User: The target is a DUF4224 domain-containing protein from Paraburkholderia: MTYKLLSPEDLLSITGAKRYSLQAKWFEENFRIKVVCRADGSIVLTQEVFEALLAKRLGLAPKATTPSEVERPLLRSERLRRLEER

The starting nanobody, numbered sequentially along the chain, is: QLQLVESGGGLVQPGGSLRLSCEASGFDVSTSIMGWYRQAPGKQRELVAFIYLPWGRKYADSVKGRFTISRDNAKNTVYLQMNSLRPEDTAIYYCAKIDLGPSDGSGPPKYYWGKGTPVTVSS

Co-folded model of the target and the binder:
């Protein structure tokens, strides 16, 4: 099914974080996207969209080849939150 | 202690098939992003396919429909089934474990490479 959502287990494995805000920031920083979230902050993202993001990051050409955007600087505070999550 | 050992390469005629194996140790392939890359002489190493999670598989357009990535978690091994081989598939094929980097996204992906297994497609 192309519309299956990432499970909480998938998101923990992918991002290494349990907190929803950190998961969302992980996607913003690693893939330059703003994820859609539910009212409780949990992420709504399909397996298919994530596979496409991975493919682009790992060097597979998407249907429309687009240069990677690297303009957004990474936040140092994300590293501190990562330590809190441990 | 992290190791990746490829095997199964060789000489094959156009239209033939090969199955590459990548036996991993020091980590579980079932929870890792695993990929096959190839590098032809004088060219840059390119991603051929990756597998992640039970549902995540993607292929380069040049091999889609001909190559299949799979894994056997009990043997901690990743496979690349290569069918309908063409001379342009000639390359050294490398297995890789891929880490996307820290959760803060501060760096490029980190790759752990195997030794490579050569594949030659020629008459």
């Amino acid at each position: 099914m192309t519309y299956k959502l990432l499970s909480p287990e998938d998101l923990l494995s992918i991002t290494g974080a349990k907190r929803y805000s950190l998961q969302a920031k992980w996607f913003e920083e690693n893939f330059r996207i703003k994820v859609v979230c539910r009212a409780d902050g949990s992420i709504v993202l399909t397996q298919e969209v994530f596979e496409a993001l991975l493919a682009k990051r790992l060097g597979l050409a998407p249907k429309a080849t687009t240069p990677s955007e690297v303009e957004r600087p990474l936040l140092r505070s994300e590293r501190l939150r990562r330590l809190e999550e441990r | 202690q992290l190791q990746l050992v490829e095997s199964g390469g060789g000489l094959v005629q156009p239209g033939g098939s090969l199955r590459l194996s990548c036996e991993a140790s020091g980590f579980d392939v079932s929870t890792s992003i695993m990929g096959w890359y190839r590098q032809a002489p004088g060219k840059q190493r390119e991603l051929v396919a990756f597998i992640y999670l039970p549902w995540g598989r993607k292929y380069a357009d040049s091999v889609k429909g001909r190559f299949t990535i799979s894994r056997d978690n009990a043997k901690n091994t990743v496979y690349l089934q290569m069918n309908s081989l063409r001379p342009e598939d000639t390359a050294i094929y490398y297995c890789a474990k891929i880490d996307l980097g820290p959760s803060d996204g501060s760096g490029p992906p980190k790759y752990y490479w195997g030794k490579g297994t050569p594949v030659t497609v020629s008459s």

Model: All structures and effects on binding here are computed predictions, with no experiment behind them.

User: What do Lys58Gln and Gly105Ser do to the binder?

Model: Together they are expected to enhance affinity. In CDR2, Lys58 rests against target Glu51, whereas glutamine hydrogen-bonds to it. In CDR3, Ser105 only grazes the target, as glycine does, and elsewhere binder Leu53 loses contact with target Asp10. The new hydrogen bond may explain the gain, though neither change is tested alone. This variant becomes the template.

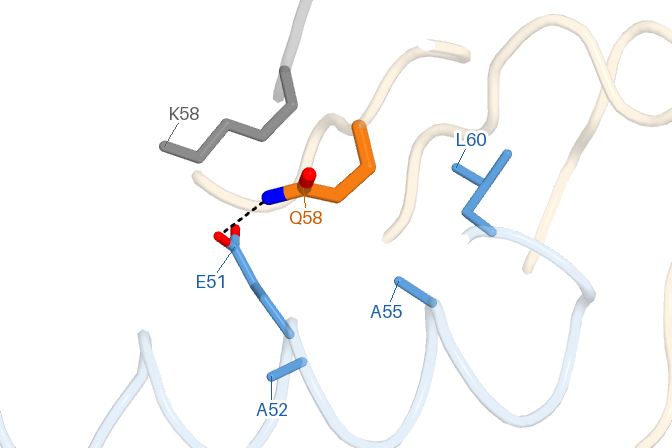
Lys58Gln is shown near target Glu51 and Ala55, with the old side chain gray, the new one orange and target residues blue. These views use one predicted model apiece and draw its polar contacts as dashes; only those that persist from model to model count as bonds in the text.

User: What about Tyr52Met with Trp55Asn?

Model: Predicted binding is reduced. In the template's CDR2, Tyr52 lies against target Ile14, Phe50 and Leu54, while Trp55 spans target Leu6, Asp10, Gln47, Phe50 and Glu51 and hydrogen-bonds to Asp10. The variant cannot be placed reliably, but losing both aromatic side chains probably leaves this partly hydrophobic surface poorly covered. The template stays.

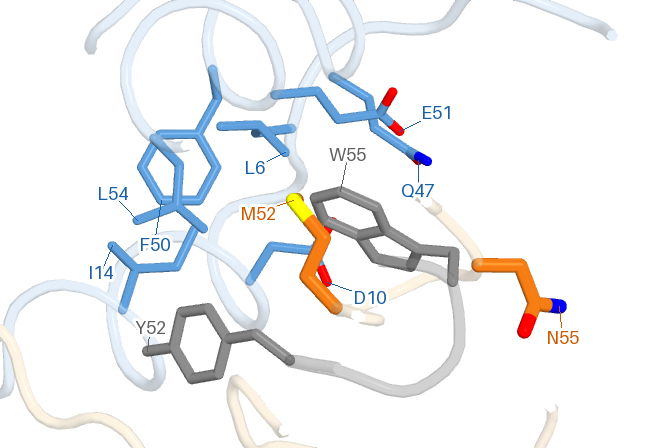
Trp55Asn and Tyr52Met are shown with target Asp10, Ile14, Phe50 and Leu54.

User: And Lys110Tyr alone?

Model: Predicted binding is essentially unchanged. Lys110 in CDR3 has no lasting contact with the target, while tyrosine reaches target Arg79. A ring can lie favorably against arginine, but this added contact brings no evident benefit, so lysine is kept.

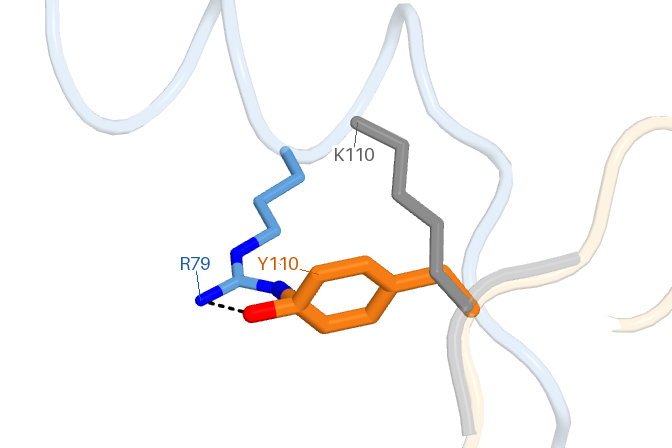
Lys110Tyr is shown beside target Arg79, with the old binder laid onto the new pose.

User: How does Ser106Asp fare?

Model: It is expected to reduce affinity. Ser106 in CDR3 has no stable partner on the target, and the variant's binding geometry is uncertain, so contacts do not explain the loss. Serine stays.

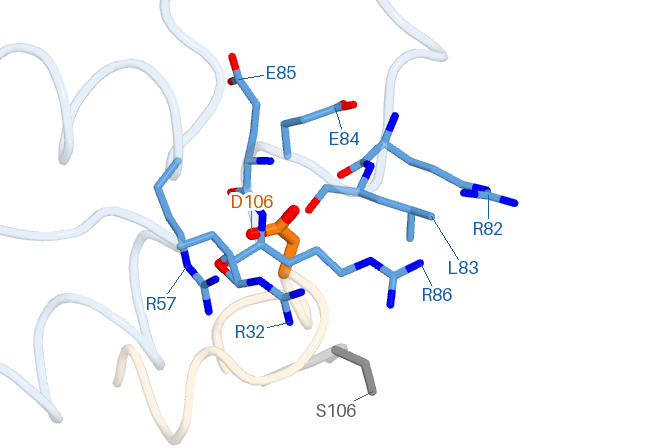
Ser106Asp is overlaid on the earlier pose, with target Arg32, Arg57 and Arg82 to Arg86.

User: What happens with Gln58Leu and Ser103Gly?

Model: The pair reduces predicted binding. Leucine cannot make the hydrogen bond from binder Gln58 to target Glu51. Ser103 in CDR3 only brushes target Glu29, though glycine might loosen the loop. With no dependable pose for the variant, either explanation is an inference, and neither change is kept.

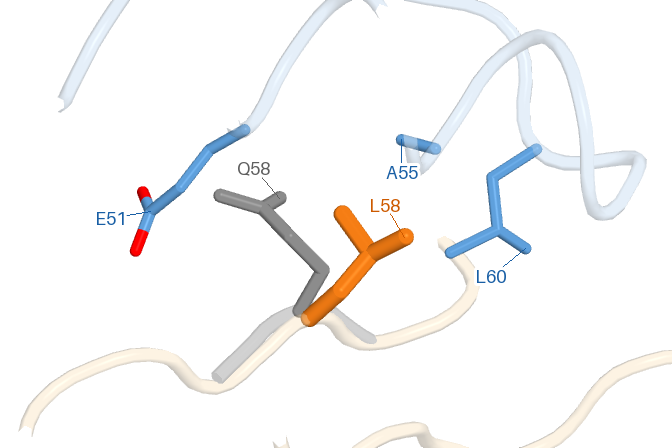
Gln58Leu is overlaid on the earlier pose, near target Glu51, Ala55 and Leu60.

User: What about Ile98Leu and Pro109Ser in CDR3?

Model: Affinity is expected to fall. In the template, Ile98 touches target Leu58 and Pro109 sits against target Arg57. The new contacts are uncertain. Leucine branches differently from isoleucine, and serine lacks proline's rigid ring, so the loop may fit this helix less well. The template stands.

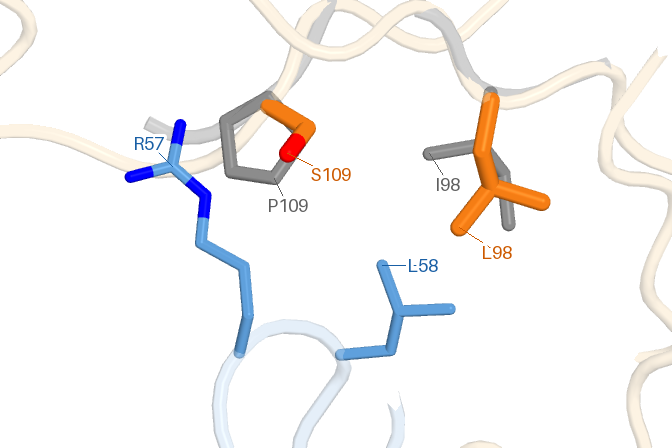
Ile98Leu and Pro109Ser are overlaid on the earlier pose, beside target Arg57 and Leu58.

User: And the binder changes Phe50Tyr and Trp55His?

Model: Predicted binding is greatly reduced. Binder Phe50, in CDR2, nestles among target Leu54, Ala55, Leu58 and Leu60, a nonpolar patch where a hydroxyl could be costly to bury. Histidine is smaller and more polar than Trp55 and probably cannot cover the same surface. No reliable pose emerges to test either idea, and both changes are dropped.

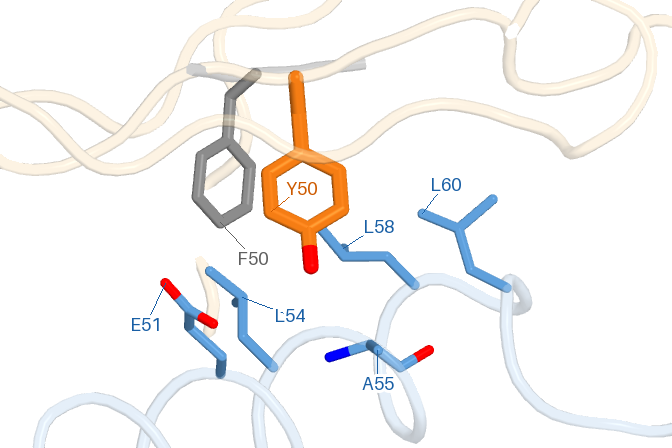
Phe50Tyr is shown among target Leu54, Ala55, Leu58 and Leu60.

User: What do Leu53Tyr and Gly107Gln give?

Model: They are expected to reduce affinity. Leu53 in CDR2 contacts target Ile14, and the backbone of Gly107 in CDR3 hydrogen-bonds to target Arg57. Both replacements add bulk that might disturb those contacts, but the variant's placement is unclear and their effects cannot be separated. The template is retained.

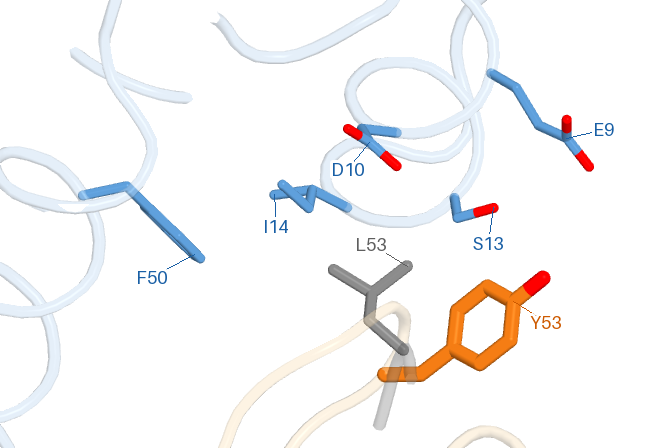
Leu53Tyr is shown near target Asp10, Ser13 and Ile14.

User: How about Asp28Ser with Gly56Val?

Model: Predicted binding is greatly improved. Gly56 in CDR2 hardly reaches target Glu51, whereas valine packs against it, although binder Ile33 loses contact with target Leu54. Position 28 in CDR1 has no persistent contact before or after. Valine plausibly fills a gap beside the helix, but removing aspartate's charge may also matter. Both changes enter the template.

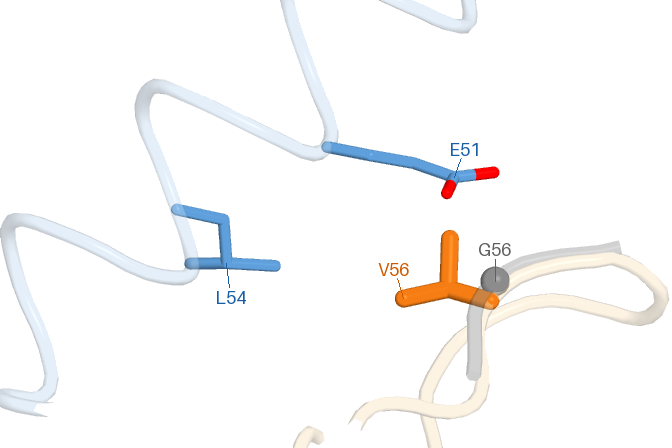
Gly56Val is shown beside target Glu51 and Leu54.

User: What follows from Val56Tyr and Pro108Asp?

Model: A large loss of affinity is expected. Tyr56 keeps valine's contact with target Glu51, hydrogen-bonds to its backbone and reaches target Leu54. Binder Ile33 and Leu53 gain contacts too. However, binder Gln58 loses its hydrogen bond, Trp55 leaves target Phe50, and framework Leu47 leaves target Leu58. Position 108 in CDR3 only skims target Arg57 either way. The large ring may displace its neighbors, though aspartate could also contribute. Neither is kept.

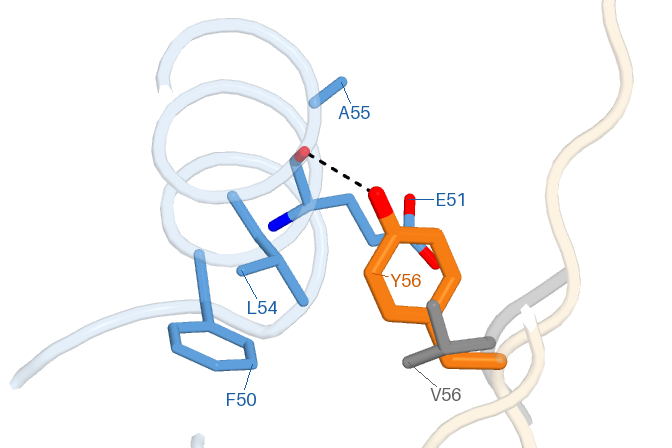
Val56Tyr is shown with target Phe50, Glu51, Leu54 and Ala55.

User: And Pro54Asp by itself?

Model: This change is expected to enhance affinity. Neither residue at this CDR2 position makes a consistent target contact, so the contacts offer no explanation. An effect on loop shape or overall charge is possible. Asp54 joins the template.

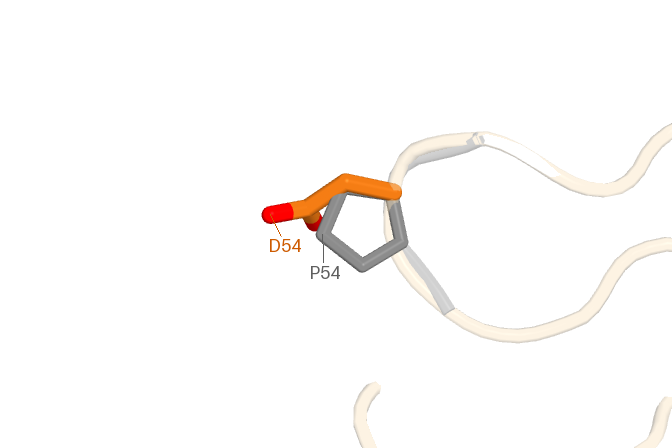
Pro54Asp is shown with no target residue close enough to be drawn.

User: What about Phe50Met and Leu100Gln in the binder?

Model: Predicted binding is sharply reduced. Met50 retains target Leu54 and Leu58 but loses phenylalanine's contacts with target Ala55 and Leu60. In CDR3, Leu100 touches target Trp26 and Arg57; glutamine keeps Arg57 and hydrogen-bonds to it but gives up Trp26. The pose shifts, and binder Gln58 gains a hydrogen bond to the backbone of target Glu51. The new polar contacts apparently cannot replace the lost hydrophobic packing. The template stays.

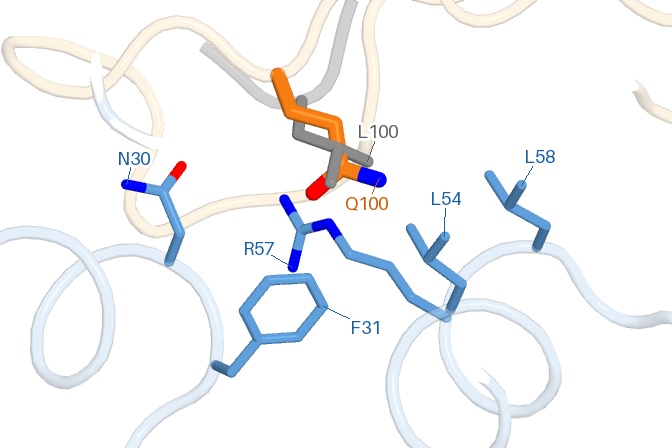
Leu100Gln is shown near target Phe31 and Arg57, with the old binder laid onto the new pose.

User: How does Leu53Tyr do when paired with Trp55Met?

Model: The pair is expected to reduce affinity greatly. Leu53 normally meets target Ile14, while Trp55 bridges target Leu6 and Asp10 and the helix carrying Glu51. The variant has no trustworthy pose. Flexible methionine may be a poor substitute for a broad, flat ring, but Tyr53 could share the responsibility. Both are discarded.

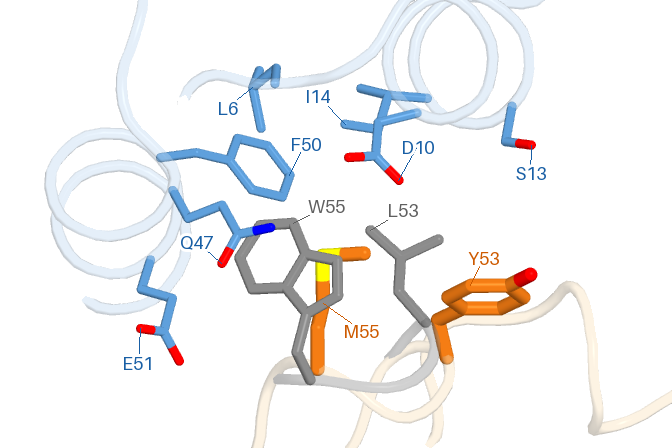
Trp55Met and Leu53Tyr are overlaid on the earlier pose, with target Leu6, Asp10, Ile14 and Phe50.

User: What do Val56Leu and Asp104Thr do?

Model: They leave predicted binding about the same. Leu56 keeps target Glu51 and adds target Phe50, which binder Trp55 no longer touches. In CDR3, the backbone hydrogen bond from Asp104 to target Glu29 gives way to a glancing contact, while binder Tyr37 gains a hydrogen bond to the backbone of target Leu58. Gains and losses may cancel, and the template keeps Val56 and Asp104.

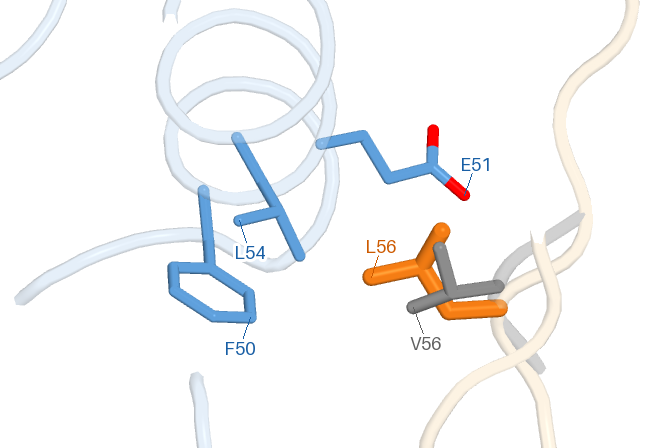
Val56Leu is shown with target Phe50, Glu51 and Leu54.

User: And Tyr52Glu with Gly107Arg?

Model: Much weaker binding is predicted. Glutamate puts a charge where Tyr52 meets the nonpolar target residues Ile14, Phe50 and Leu54. Arginine adds a positive charge where the Gly107 backbone bonds to target Arg57. Either mismatch could be responsible, though the new contacts cannot be assigned with confidence. Neither change is carried forward.

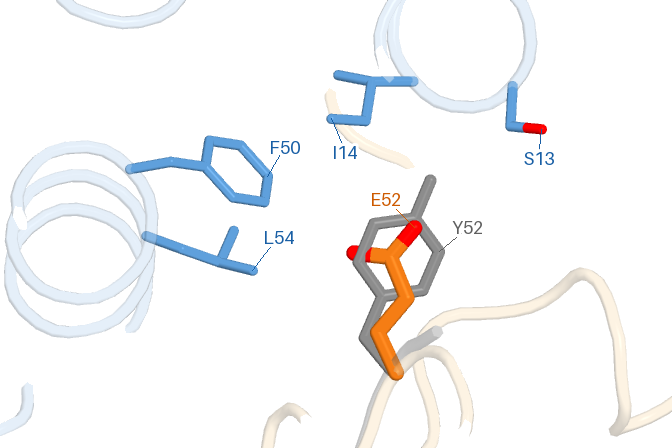
Tyr52Glu is overlaid on the earlier pose, near target Ile14, Phe50 and Leu54.

User: What about Gly107Tyr with Pro108Arg?

Model: Predicted binding is improved. Tyr107 preserves glycine's backbone hydrogen bond to target Arg57, lies against target Asn30, Phe31, Arg32 and Arg57, and hydrogen-bonds to the backbone of Asn30 and Phe31. Binder Leu100 also gains target Phe31. Arg108, like proline, only brushes target Arg57. Tyrosine's combination of ring and hydroxyl seems the likelier cause, although it is not isolated. Both changes enter the template.

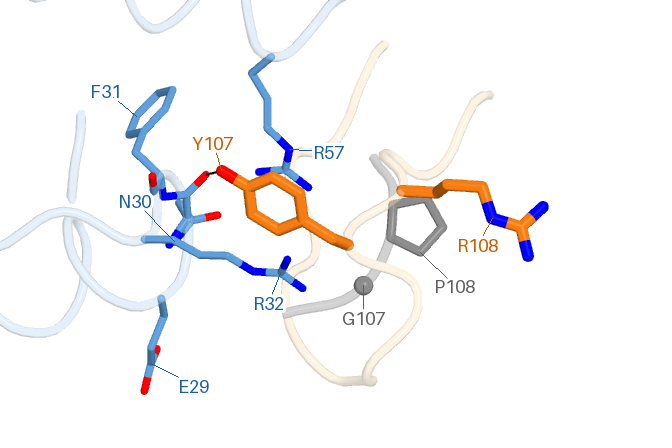
Gly107Tyr and Pro108Arg are shown with target Asn30, Phe31, Arg32 and Arg57.

User: How do the binder changes Phe50Asn and Leu100Glu fare?

Model: They are expected to reduce affinity markedly. Asn50 keeps only target Leu58 from phenylalanine's patch, and Glu100 touches target Trp26 in place of Phe31 and Arg57. Binder Tyr107 loses target Phe31 and Val56 loses target Glu51, despite new contacts from binder Gln58 and Pro109. Polar side chains seem ill suited to these hydrophobic sites, so the template stays.

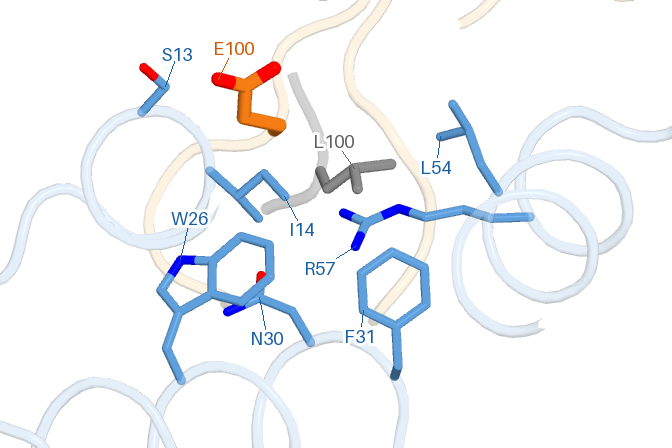
Leu100Glu is shown near target Trp26, Phe31 and Arg57.

User: Which design is best overall?

Model: It carries Asp28Ser, Pro54Asp, Gly56Val, Lys58Gln, Gly105Ser, Gly107Tyr and Pro108Arg. Its predicted binding is greatly improved over the start, and its interface is modelled with confidence.

Its sequence is: QLQLVESGGGLVQPGGSLRLSCEASGFSVSTSIMGWYRQAPGKQRELVAFIYLDWVRQYADSVKGRFTISRDNAKNTVYLQMNSLRPEDTAIYYCAKIDLGPSDSSYRPKYYWGKGTPVTVSS

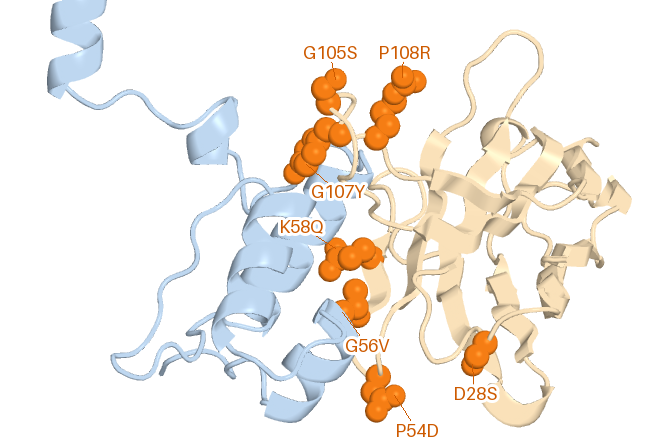
The final complex is shown with the target pale blue, the binder pale orange and side chains that differ from the start as orange spheres.

User: What does this target want from a binder?

Model: The predictions favor hydrophobic coverage of its helices. Binder Phe50, supported by Leu47, Ile98 and Pro109, covers the patch around target Leu58. Binder Tyr52 and Leu53 meet target Ile14, Trp55 spreads from target Leu6 to Glu51, and Leu100 lies against target Phe31 and Arg57.

Around that core, they favor a modest aliphatic side chain at binder position 56, valine or leucine, and a tyrosine at 107 that both packs and hydrogen-bonds. They also favor Asp54 and Ser106, for reasons the contacts do not reveal, and Gln58, although its hydrogen bond is absent from the final interface.

They argue against shrinking the binder's aromatics at 50, 52 and 55, making 50 or 100 more polar, and placing tyrosine at 53 or 56 or aspartate at 106. Most of this evidence comes from paired changes, so individual roles remain tentative, but extra hydrogen bonds are not favored at the cost of the hydrophobic core.